Recognition of a WWE domain-containing protein by an antibody Fv

A surface rich in arginine, lysine and amide side chains poses a chemical problem, because each polar group that a binder covers must give up water and find a new partner. The site considered here, on a WWE domain-containing protein from Didymodactylos carnosus, mixed such groups with a few hydrophobic side chains across strands and loops. All structures and binding effects described below were computed, and none was measured.

Target sequence: MTAAAPLRNFQWYWNSSTTANDDHWTAYADIENEIIEEAFQTGKSEVEISSNYVINFRNLLQYNKFNARKQRTVKRDDL

Starting antibody Fv: VH: EVQLVESGGGLVRPGRSLRLSCTVSGFTLSDYAISWVRQAPGKGLEWISFIIKIHKNETKEYAASVKGRFTISRDDSKNIAYLQMNSLKTEDTAVYYCTRSELNYGPEVTFNAMDVWGQGTTVTVSS VL: DIQMTQSPSSLSASVGDRVTITCRTSQDIYDNLAWYQQKPGKAPKLLIFDATNLQTGVPSRFSGSGSGTVFTLTISSLQPEDFAAYYCQQLFGFVWTFGQGTRLEIK

A model of the two together, with the target as the first chain:
Amino acid sequence: MTAAAPLRNFQWYWNSSTTANDDHWTAYADIENEIIEEAFQTGKSEVEISSNYVINFRNLLQYNKFNARKQRTVKRDDL
Amino acid sequence: EVQLVESGGGLVRPGRSLRLSCTVSGFTLSDYAISWVRQAPGKGLEWISFIIKIHKNETKEYAASVKGRFTISRDDSKNIAYLQMNSLKTEDTAVYYCTRSELNYGPEVTFNAMDVWGQGTTVTVSS
Amino acid sequence: DIQMTQSPSSLSASVGDRVTITCRTSQDIYDNLAWYQQKPGKAPKLLIFDATNLQTGVPSRFSGSGSGTVFTLTISSLQPEDFAAYYCQQLFGFVWTFGQGTRLEIK
């Protein structure tokens, strides 16, 4: 029995660029994307997506859980 | 030479507003995070806010003591950062410093400790 | 907020002495600690970043050590110009905090 995967309405990305002047948006894998979207929809201020990373929704950032000075920007797109 | 110069301090009554400016020279403001740190007379240092621009996203954070009353901003094209201070209290009396932290792009974007400071501007809130 | 406690709050020492100032944190901040010097009437100056790294232009008599929750600033041979206040600061979280400061007086 195979249920069709739920149609994703939204995709989260993190900025994988290593330079200041360009963007390179990399999609989160399906598991992380579902975790982020569920937390966003329920109005949480932050969500832990792995042992090392947290998403902050007010600032649209991924940050290292052990050093918040280590950051990447994130965005959310409608699909 | 690298320099940050604060301005806009003065004497104000409680409940009023004041805007501080931090004018930078000798470096490109867009490569740096900017913080405001204050020091009440005879007291220690208190970090109160920073503004970071990573790629094109701005991030602002505030100490609990000023959150909701103070707003940090920047205009990189003018090499100026600002601190808008609303609903001022006597406890806000201090010398206000602006300071910078270098951004480093790599596997993650990081920013460093506050390496260069302005000389400060004095804000006195008194009835 | 992460609490930062410096000890001692003040001390007096002679030129040539070895001085150690301790900073304790309320939680593990790894190496996310800086030390600043502030001379009377002047802005703070960065001495040490990432707990142990000497800032450019800072004399080599200054050193930082520690990680986690206990950190030290050491001045190996005190000079007259080292009369100042010293502050530790955590940069671990989104909200930064300073220690209360240590006032160093030269005898």

Binder residues carry the prefix HC (heavy chain) or LC (light chain) and are numbered sequentially along each chain; unprefixed residues belong to the target. In the starting design, which served as the first lead, CDR-H3 ran alongside R69 to R72, CDR-H2 reached from N15 and A20 to N59 and T73, and the light chain met L61, Y63, F66 and R69. A script chose the substitutions, and each mutant was made from the current lead and compared with it.

The first mutant carried HC F111I. The phenylalanine had rested against R69 and hydrogen-bonded to it through its backbone. For this variant, the interface was predicted to bind better, and it became the current lead. Isoleucine kept those contacts, added a backbone-to-backbone hydrogen bond with R69 and reached Q71, while HC N57 gained a bond to the backbone of N59. The smaller, branched side chain probably let the main chains settle closer together.

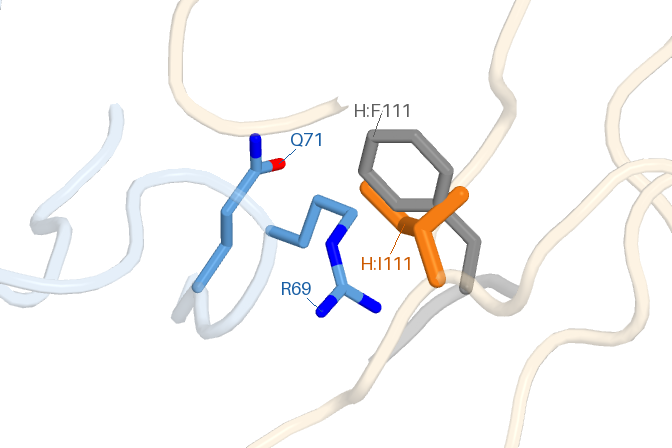
HC F111I is shown beside R69 and Q71, with the old side chain gray, the new one orange and target residues blue. Here and below, any dashes link polar atoms that lie close in one sampled model; the text goes by what most predictions agree on, which may be fewer bonds.

HC H55N replaced a histidine that lay against N15 and A20 and hydrogen-bonded to N15 and the T19 backbone. With this substitution in place, the binder was predicted to underperform the current lead. Asparagine preserved the hydrogen bonds and also bonded to the A20 backbone, but the packing disappeared. The ring seemed to supply a close fit that further polar contact could not replace.

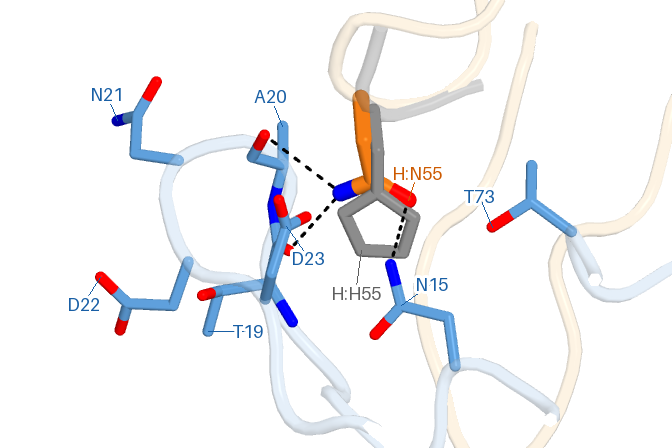
HC H55N is shown with target residues including N15, T19, A20 and D22.

HC T110W altered a threonine that only grazed R69 and K70. The resulting binder was modelled as looser than the current lead. Tryptophan pressed against both residues, but LC W96 lost its packing on R69. A bulky ring here may have disturbed the arrangement around the arginine, costing more than its own contacts returned.

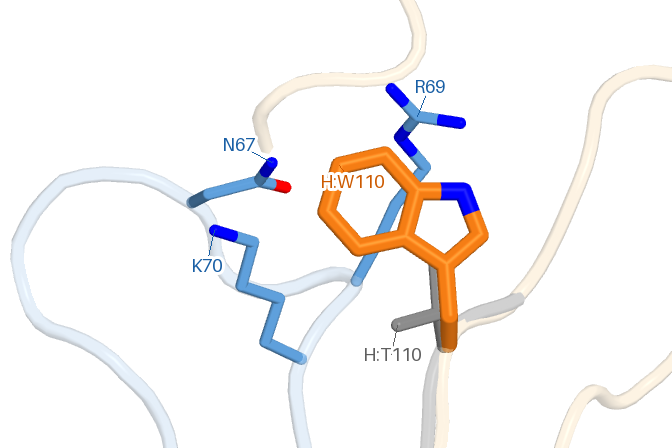
HC T110W is shown with target N67, R69 and K70.

HC N112H and HC A113P were introduced together. The asparagine had brushed R69, and the alanine had made no lasting target contact. According to the structural model, the pair increased binding, and both substitutions joined HC F111I in the current lead. Each new residue touched R69 only lightly, and LC F92 lost its packing on F66, so the contacts did not explain the gain. Proline may have stiffened the loop in a useful shape, but neither substitution was tested alone.

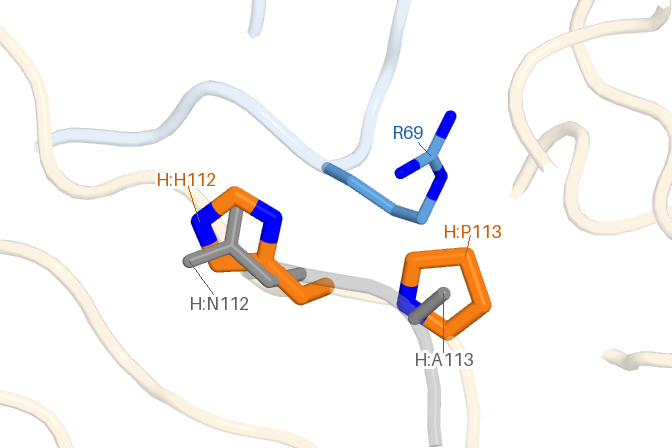
HC N112H and HC A113P are shown near target R69.

The next mutant combined HC H55I with HC V109T. In the current lead, the histidine fitted against N15 and A20 and hydrogen-bonded to N15 and the backbones of T19, A20 and D22; the valine paired its backbone with that of Q71. This variant was predicted to bind far worse. Threonine kept the backbone pairing and HC E108 gained contact with R72, but isoleucine merely skimmed the histidine's former partners. Loss of that polar network was the likelier cause, although a cost from the threonine could not be excluded.

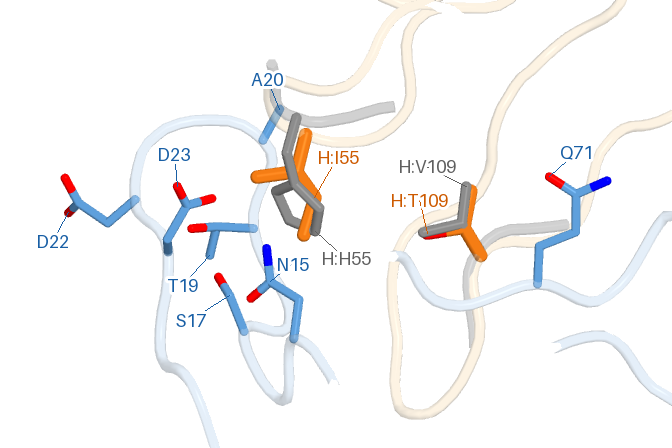
HC H55I and HC V109T are shown with target residues including N15, T19, A20, D22 and Q71.

HC V109I changed the same valine opposite Q71, while LC G93D replaced a glycine in glancing contact with A68. With both in place, the binder was expected to fall short of the current lead. The backbone bond to Q71 survived and LC F92 regained F66, but the aspartate found no steady partner on the target. An unpaired charge or the larger isoleucine might have been responsible; the contacts did not settle the matter.

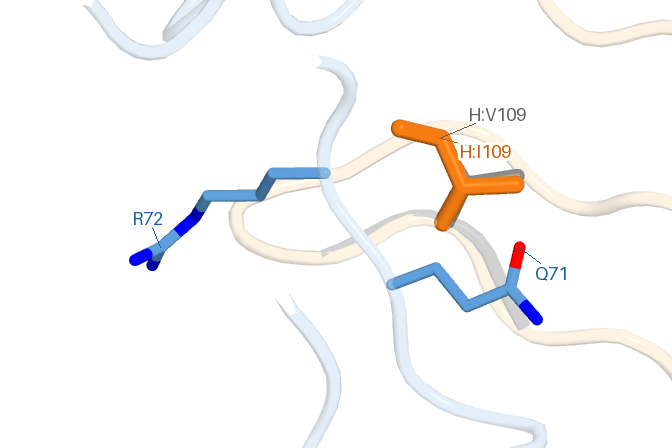
HC V109I is shown with target Q71 and R72.

HC Y105N and HC P107D replaced a tyrosine lying on T19 and A20 and a proline whose backbone hydrogen-bonded to R72. The mutant was computed to be a looser binder than the current lead. Asparagine reached only A20, and aspartate retained the bond to R72. LC L91 gained a backbone bond to R69 and LC F92 met F66, but HC N57 lost its bond to N59. Reduced aromatic cover and a more flexible loop were both plausible costs.

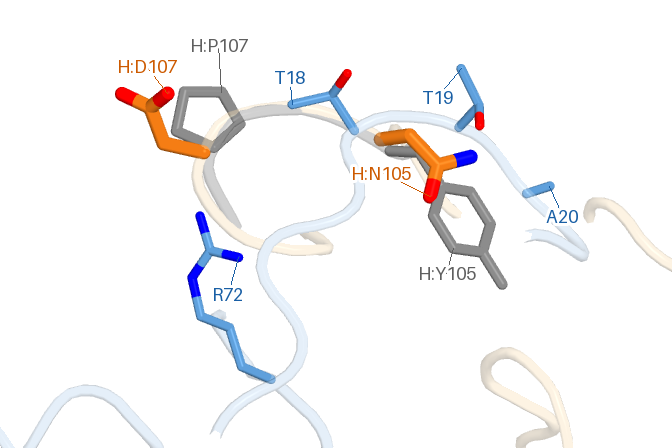
HC Y105N and HC P107D are shown with target T18, T19, A20 and R72.

HC T110H was paired with LC F94Y. The threonine had sat at the fringe of R69 and K70, and the phenylalanine had rested on L61 and Y63. In the model, these substitutions decreased binding. Histidine packed against R69 and K70, while tyrosine exchanged the hydrophobic contacts for hydrogen bonds to E46 and N56. Such bonds must compete with water and may have been a poor trade, though a ring at HC 110 could also have contributed.

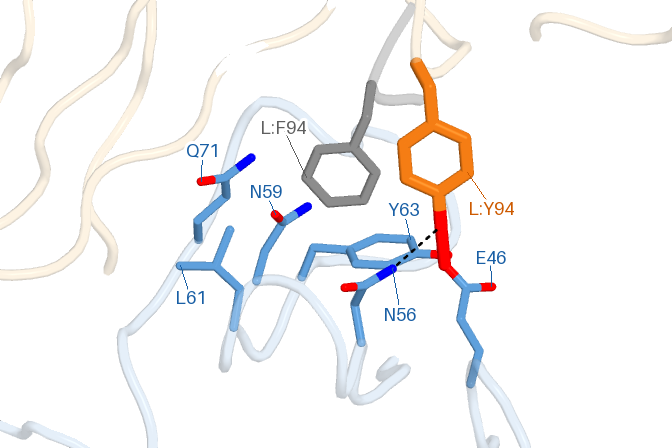
LC F94Y is shown with target residues including E46, N56, L61 and Y63.

HC I111A shortened the isoleucine that lay against R69 and Q71 and bonded to R69 through its backbone. For this variant, predicted binding was far worse. Alanine kept the hydrogen bonds and some packing on R69 but no longer reached Q71. HC N57 lost its bond to L60 and LC F94 its contact with L61, and new contacts elsewhere with N67, R69 and K70 did not compensate. Since isoleucine surpassed both phenylalanine and alanine, the position appeared to suit a hydrophobic side chain of intermediate size.

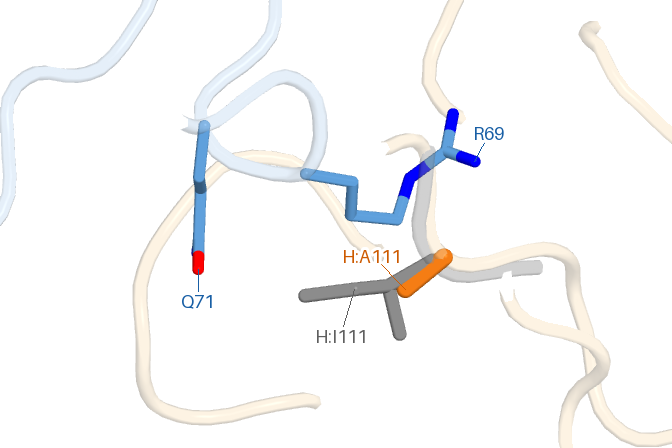
HC I111A is shown with target R69 and Q71.

HC I54F and HC N57L both fell in CDR-H2. The isoleucine had contacted Q71 and T73; the asparagine had touched T73 and hydrogen-bonded to the backbones of N59 and L60. With these in place, the binder was predicted to underperform the current lead by a wide margin. Phenylalanine extended the packing to L61, but leucine kept only the T73 contact. Target backbone groups left without a partner probably mattered, though crowding by the ring remained possible.

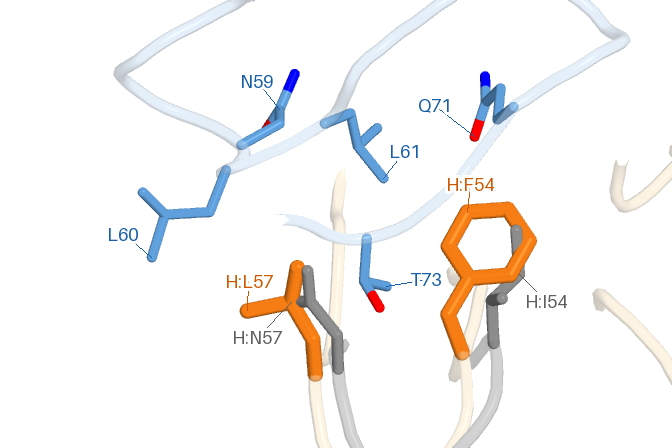
HC N57L and HC I54F are shown with target N59, L60, L61, Q71 and T73.

HC N57F replaced the same backbone-binding asparagine, and LC F94S removed the ring that covered L61 and Y63. The result was modelled as a far looser binder than the current lead. The new phenylalanine lay against W25 and T73 without hydrogen bonds, and serine had no persistent target contact. A polar anchor and a hydrophobic one were lost at once, and either could have accounted for much of the decline.

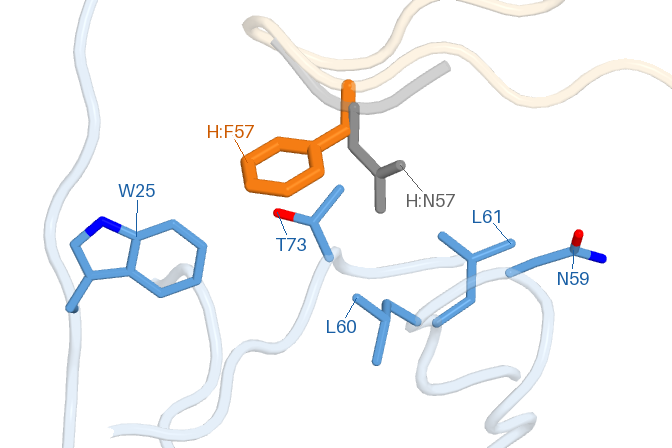
HC N57F is shown with target W25, N59, L60, L61 and T73.

LC Y30K exchanged a tyrosine that leaned on F66. According to the model, the substitution decreased binding. Lysine still lay against F66, so no lost contact explained the result. A flexible chain was presumably a poorer partner for that ring, and positive charge may have been unwelcome near K65.

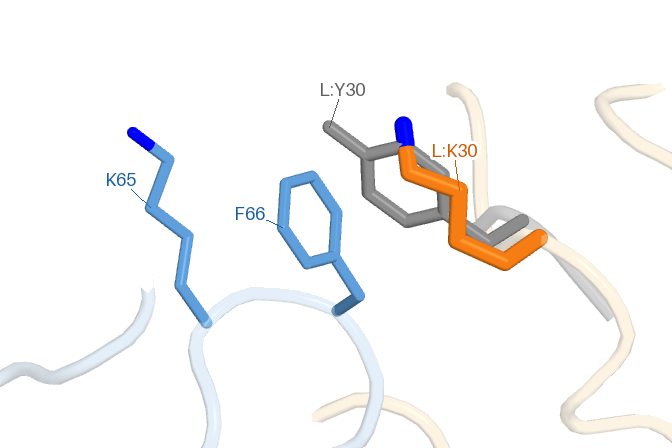
LC Y30K is shown with target K65 and F66.

HC G106A and LC F92V changed residues that were only lightly engaged in the current lead, the glycine with S17 and T18 and the phenylalanine with K65 and F66. This interface was predicted to bind far worse. Alanine grazed T18 and valine grazed A68. HC E108 gained a salt bridge with K70, but hydrogen bonds from HC N57 to L60 and from LC N32 to R69 were lost. These remote changes suggested that one or both substitutions had shifted the loops.

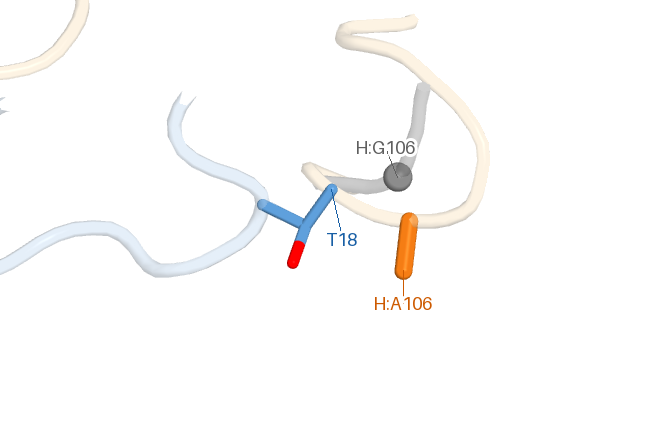
HC G106A is shown with target T18.

HC E108Q and LC F94H replaced a glutamate lying along K70 and the phenylalanine on L61 and Y63. With both present, the binder was expected to fall far below the current lead. Glutamine packed against K70 and R72 and bonded to the K70 backbone. Histidine left the hydrophobic patch to bond with E46 and N56, while HC I111 lost Q71 and LC W96 lost R69. As with tyrosine at LC 94, polar contacts seemed a poor exchange for packing, although removing the glutamate's charge may also have hurt.

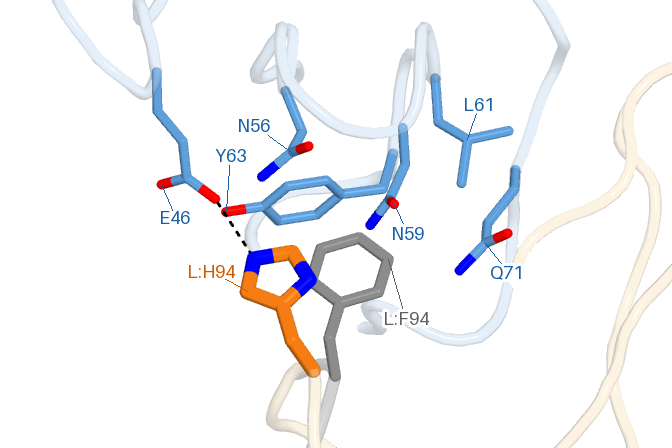
LC F94H is shown with target residues including E46, N56, L61 and Y63.

HC I52N and HC T110V altered an isoleucine with no stable target contact and the threonine bordering R69 and K70. The mutant was computed to be a tighter binder, and it became the current lead. Asparagine just reached Q71, and valine touched R69 and K70 as lightly as threonine had. HC K67 no longer sat close to the like-charged R58, though HC I111 lost its packing on Q71. Relief of repulsion may have helped, but the direct contacts explained little, and neither substitution could be credited alone.

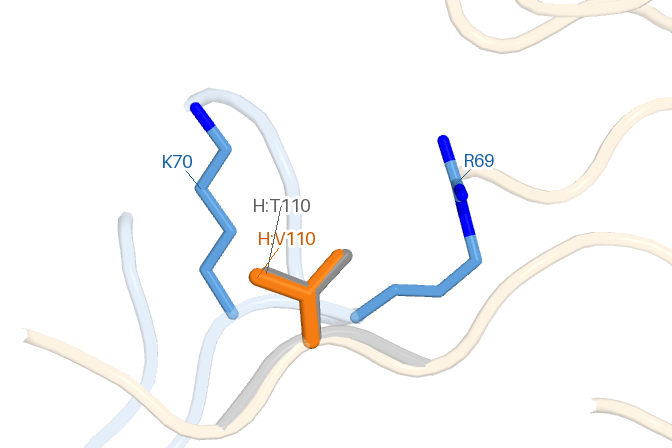
HC T110V is shown with target R69 and K70.

HC N57L was then combined with LC N32Y. The heavy-chain asparagine had bonded to the N59 and L60 backbones, and the light-chain one to N67, R69 and the F66 backbone. In the structural model, the pair greatly decreased binding. Leucine packed against L60 and T73 and tyrosine against N67, but all those hydrogen bonds vanished. LC F92 gained a backbone pairing with A68, and LC F94 lost contact with N56. Packing apparently could not stand in for the amides.

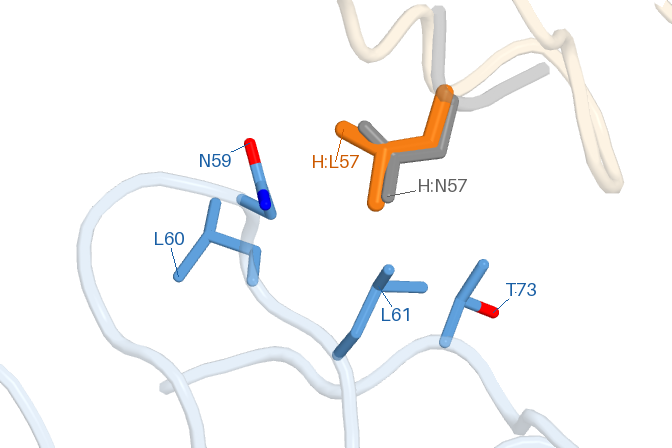
HC N57L is shown with target N59, L60, L61 and T73.

LC N32V changed only the asparagine that bonded to F66, N67 and R69. For this variant, the interface was predicted to bind worse. Valine stayed against N67 without hydrogen bonding, and LC F92 again paired with the A68 backbone. This single substitution supported the inference that the amide at LC 32 was valuable in its own right.

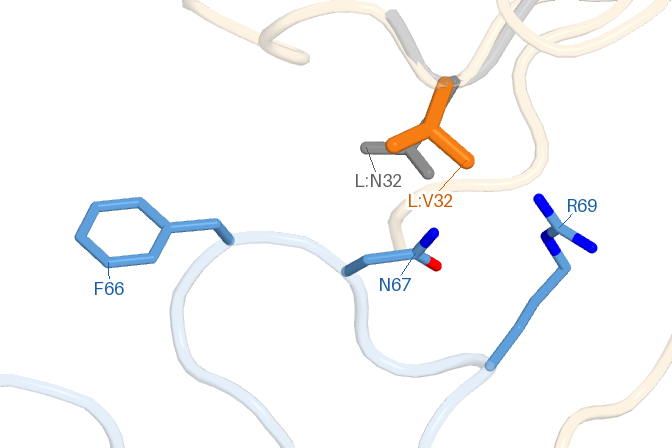
LC N32V is shown with target F66, N67 and R69.

The best design overall carried HC I52N, HC T110V, HC F111I, HC N112H and HC A113P. It was predicted to bind far better than the starting Fv, and its interface was modelled with confidence.

Final design: VH: EVQLVESGGGLVRPGRSLRLSCTVSGFTLSDYAISWVRQAPGKGLEWISFINKIHKNETKEYAASVKGRFTISRDDSKNIAYLQMNSLKTEDTAVYYCTRSELNYGPEVVIHPMDVWGQGTTVTVSS VL: DIQMTQSPSSLSASVGDRVTITCRTSQDIYDNLAWYQQKPGKAPKLLIFDATNLQTGVPSRFSGSGSGTVFTLTISSLQPEDFAAYYCQQLFGFVWTFGQGTRLEIK

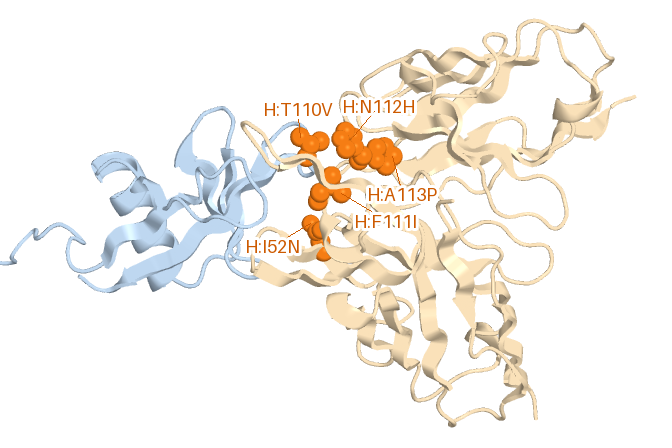
The whole final complex is shown with the target pale blue, the binder pale orange and the side chains that differ from the start as orange spheres.

For this target, the predictions favored a CDR-H3 whose backbone bonded to R69, Q71 and R72, with a medium-sized branched side chain at HC 111 and a compact one at HC 110. R69 was the hub, held by HC I111, LC N32, LC L91, LC W96 and a salt bridge from LC D50, while HC E61 paired with R58. Histidine at HC 55 and asparagine at HC 57 and LC 32 suited the target's exposed backbone and polar side chains. Aromatic rings were favored at LC 30 against F66 and, on the evidence of paired substitutions only, at HC 105 against T19 and A20 and at LC 94, where phenylalanine covered L61 and Y63. HC H112 with HC P113, and HC N52 with HC V110, were favored as pairs despite little direct contact. The predictions argued against replacing the hydrogen-bonding side chains with hydrophobic ones, placing a ring at HC 110 or cutting HC 111 back to alanine. Less certainly, they also disfavored making LC 94 polar or disturbing HC G106, HC P107 and LC F92.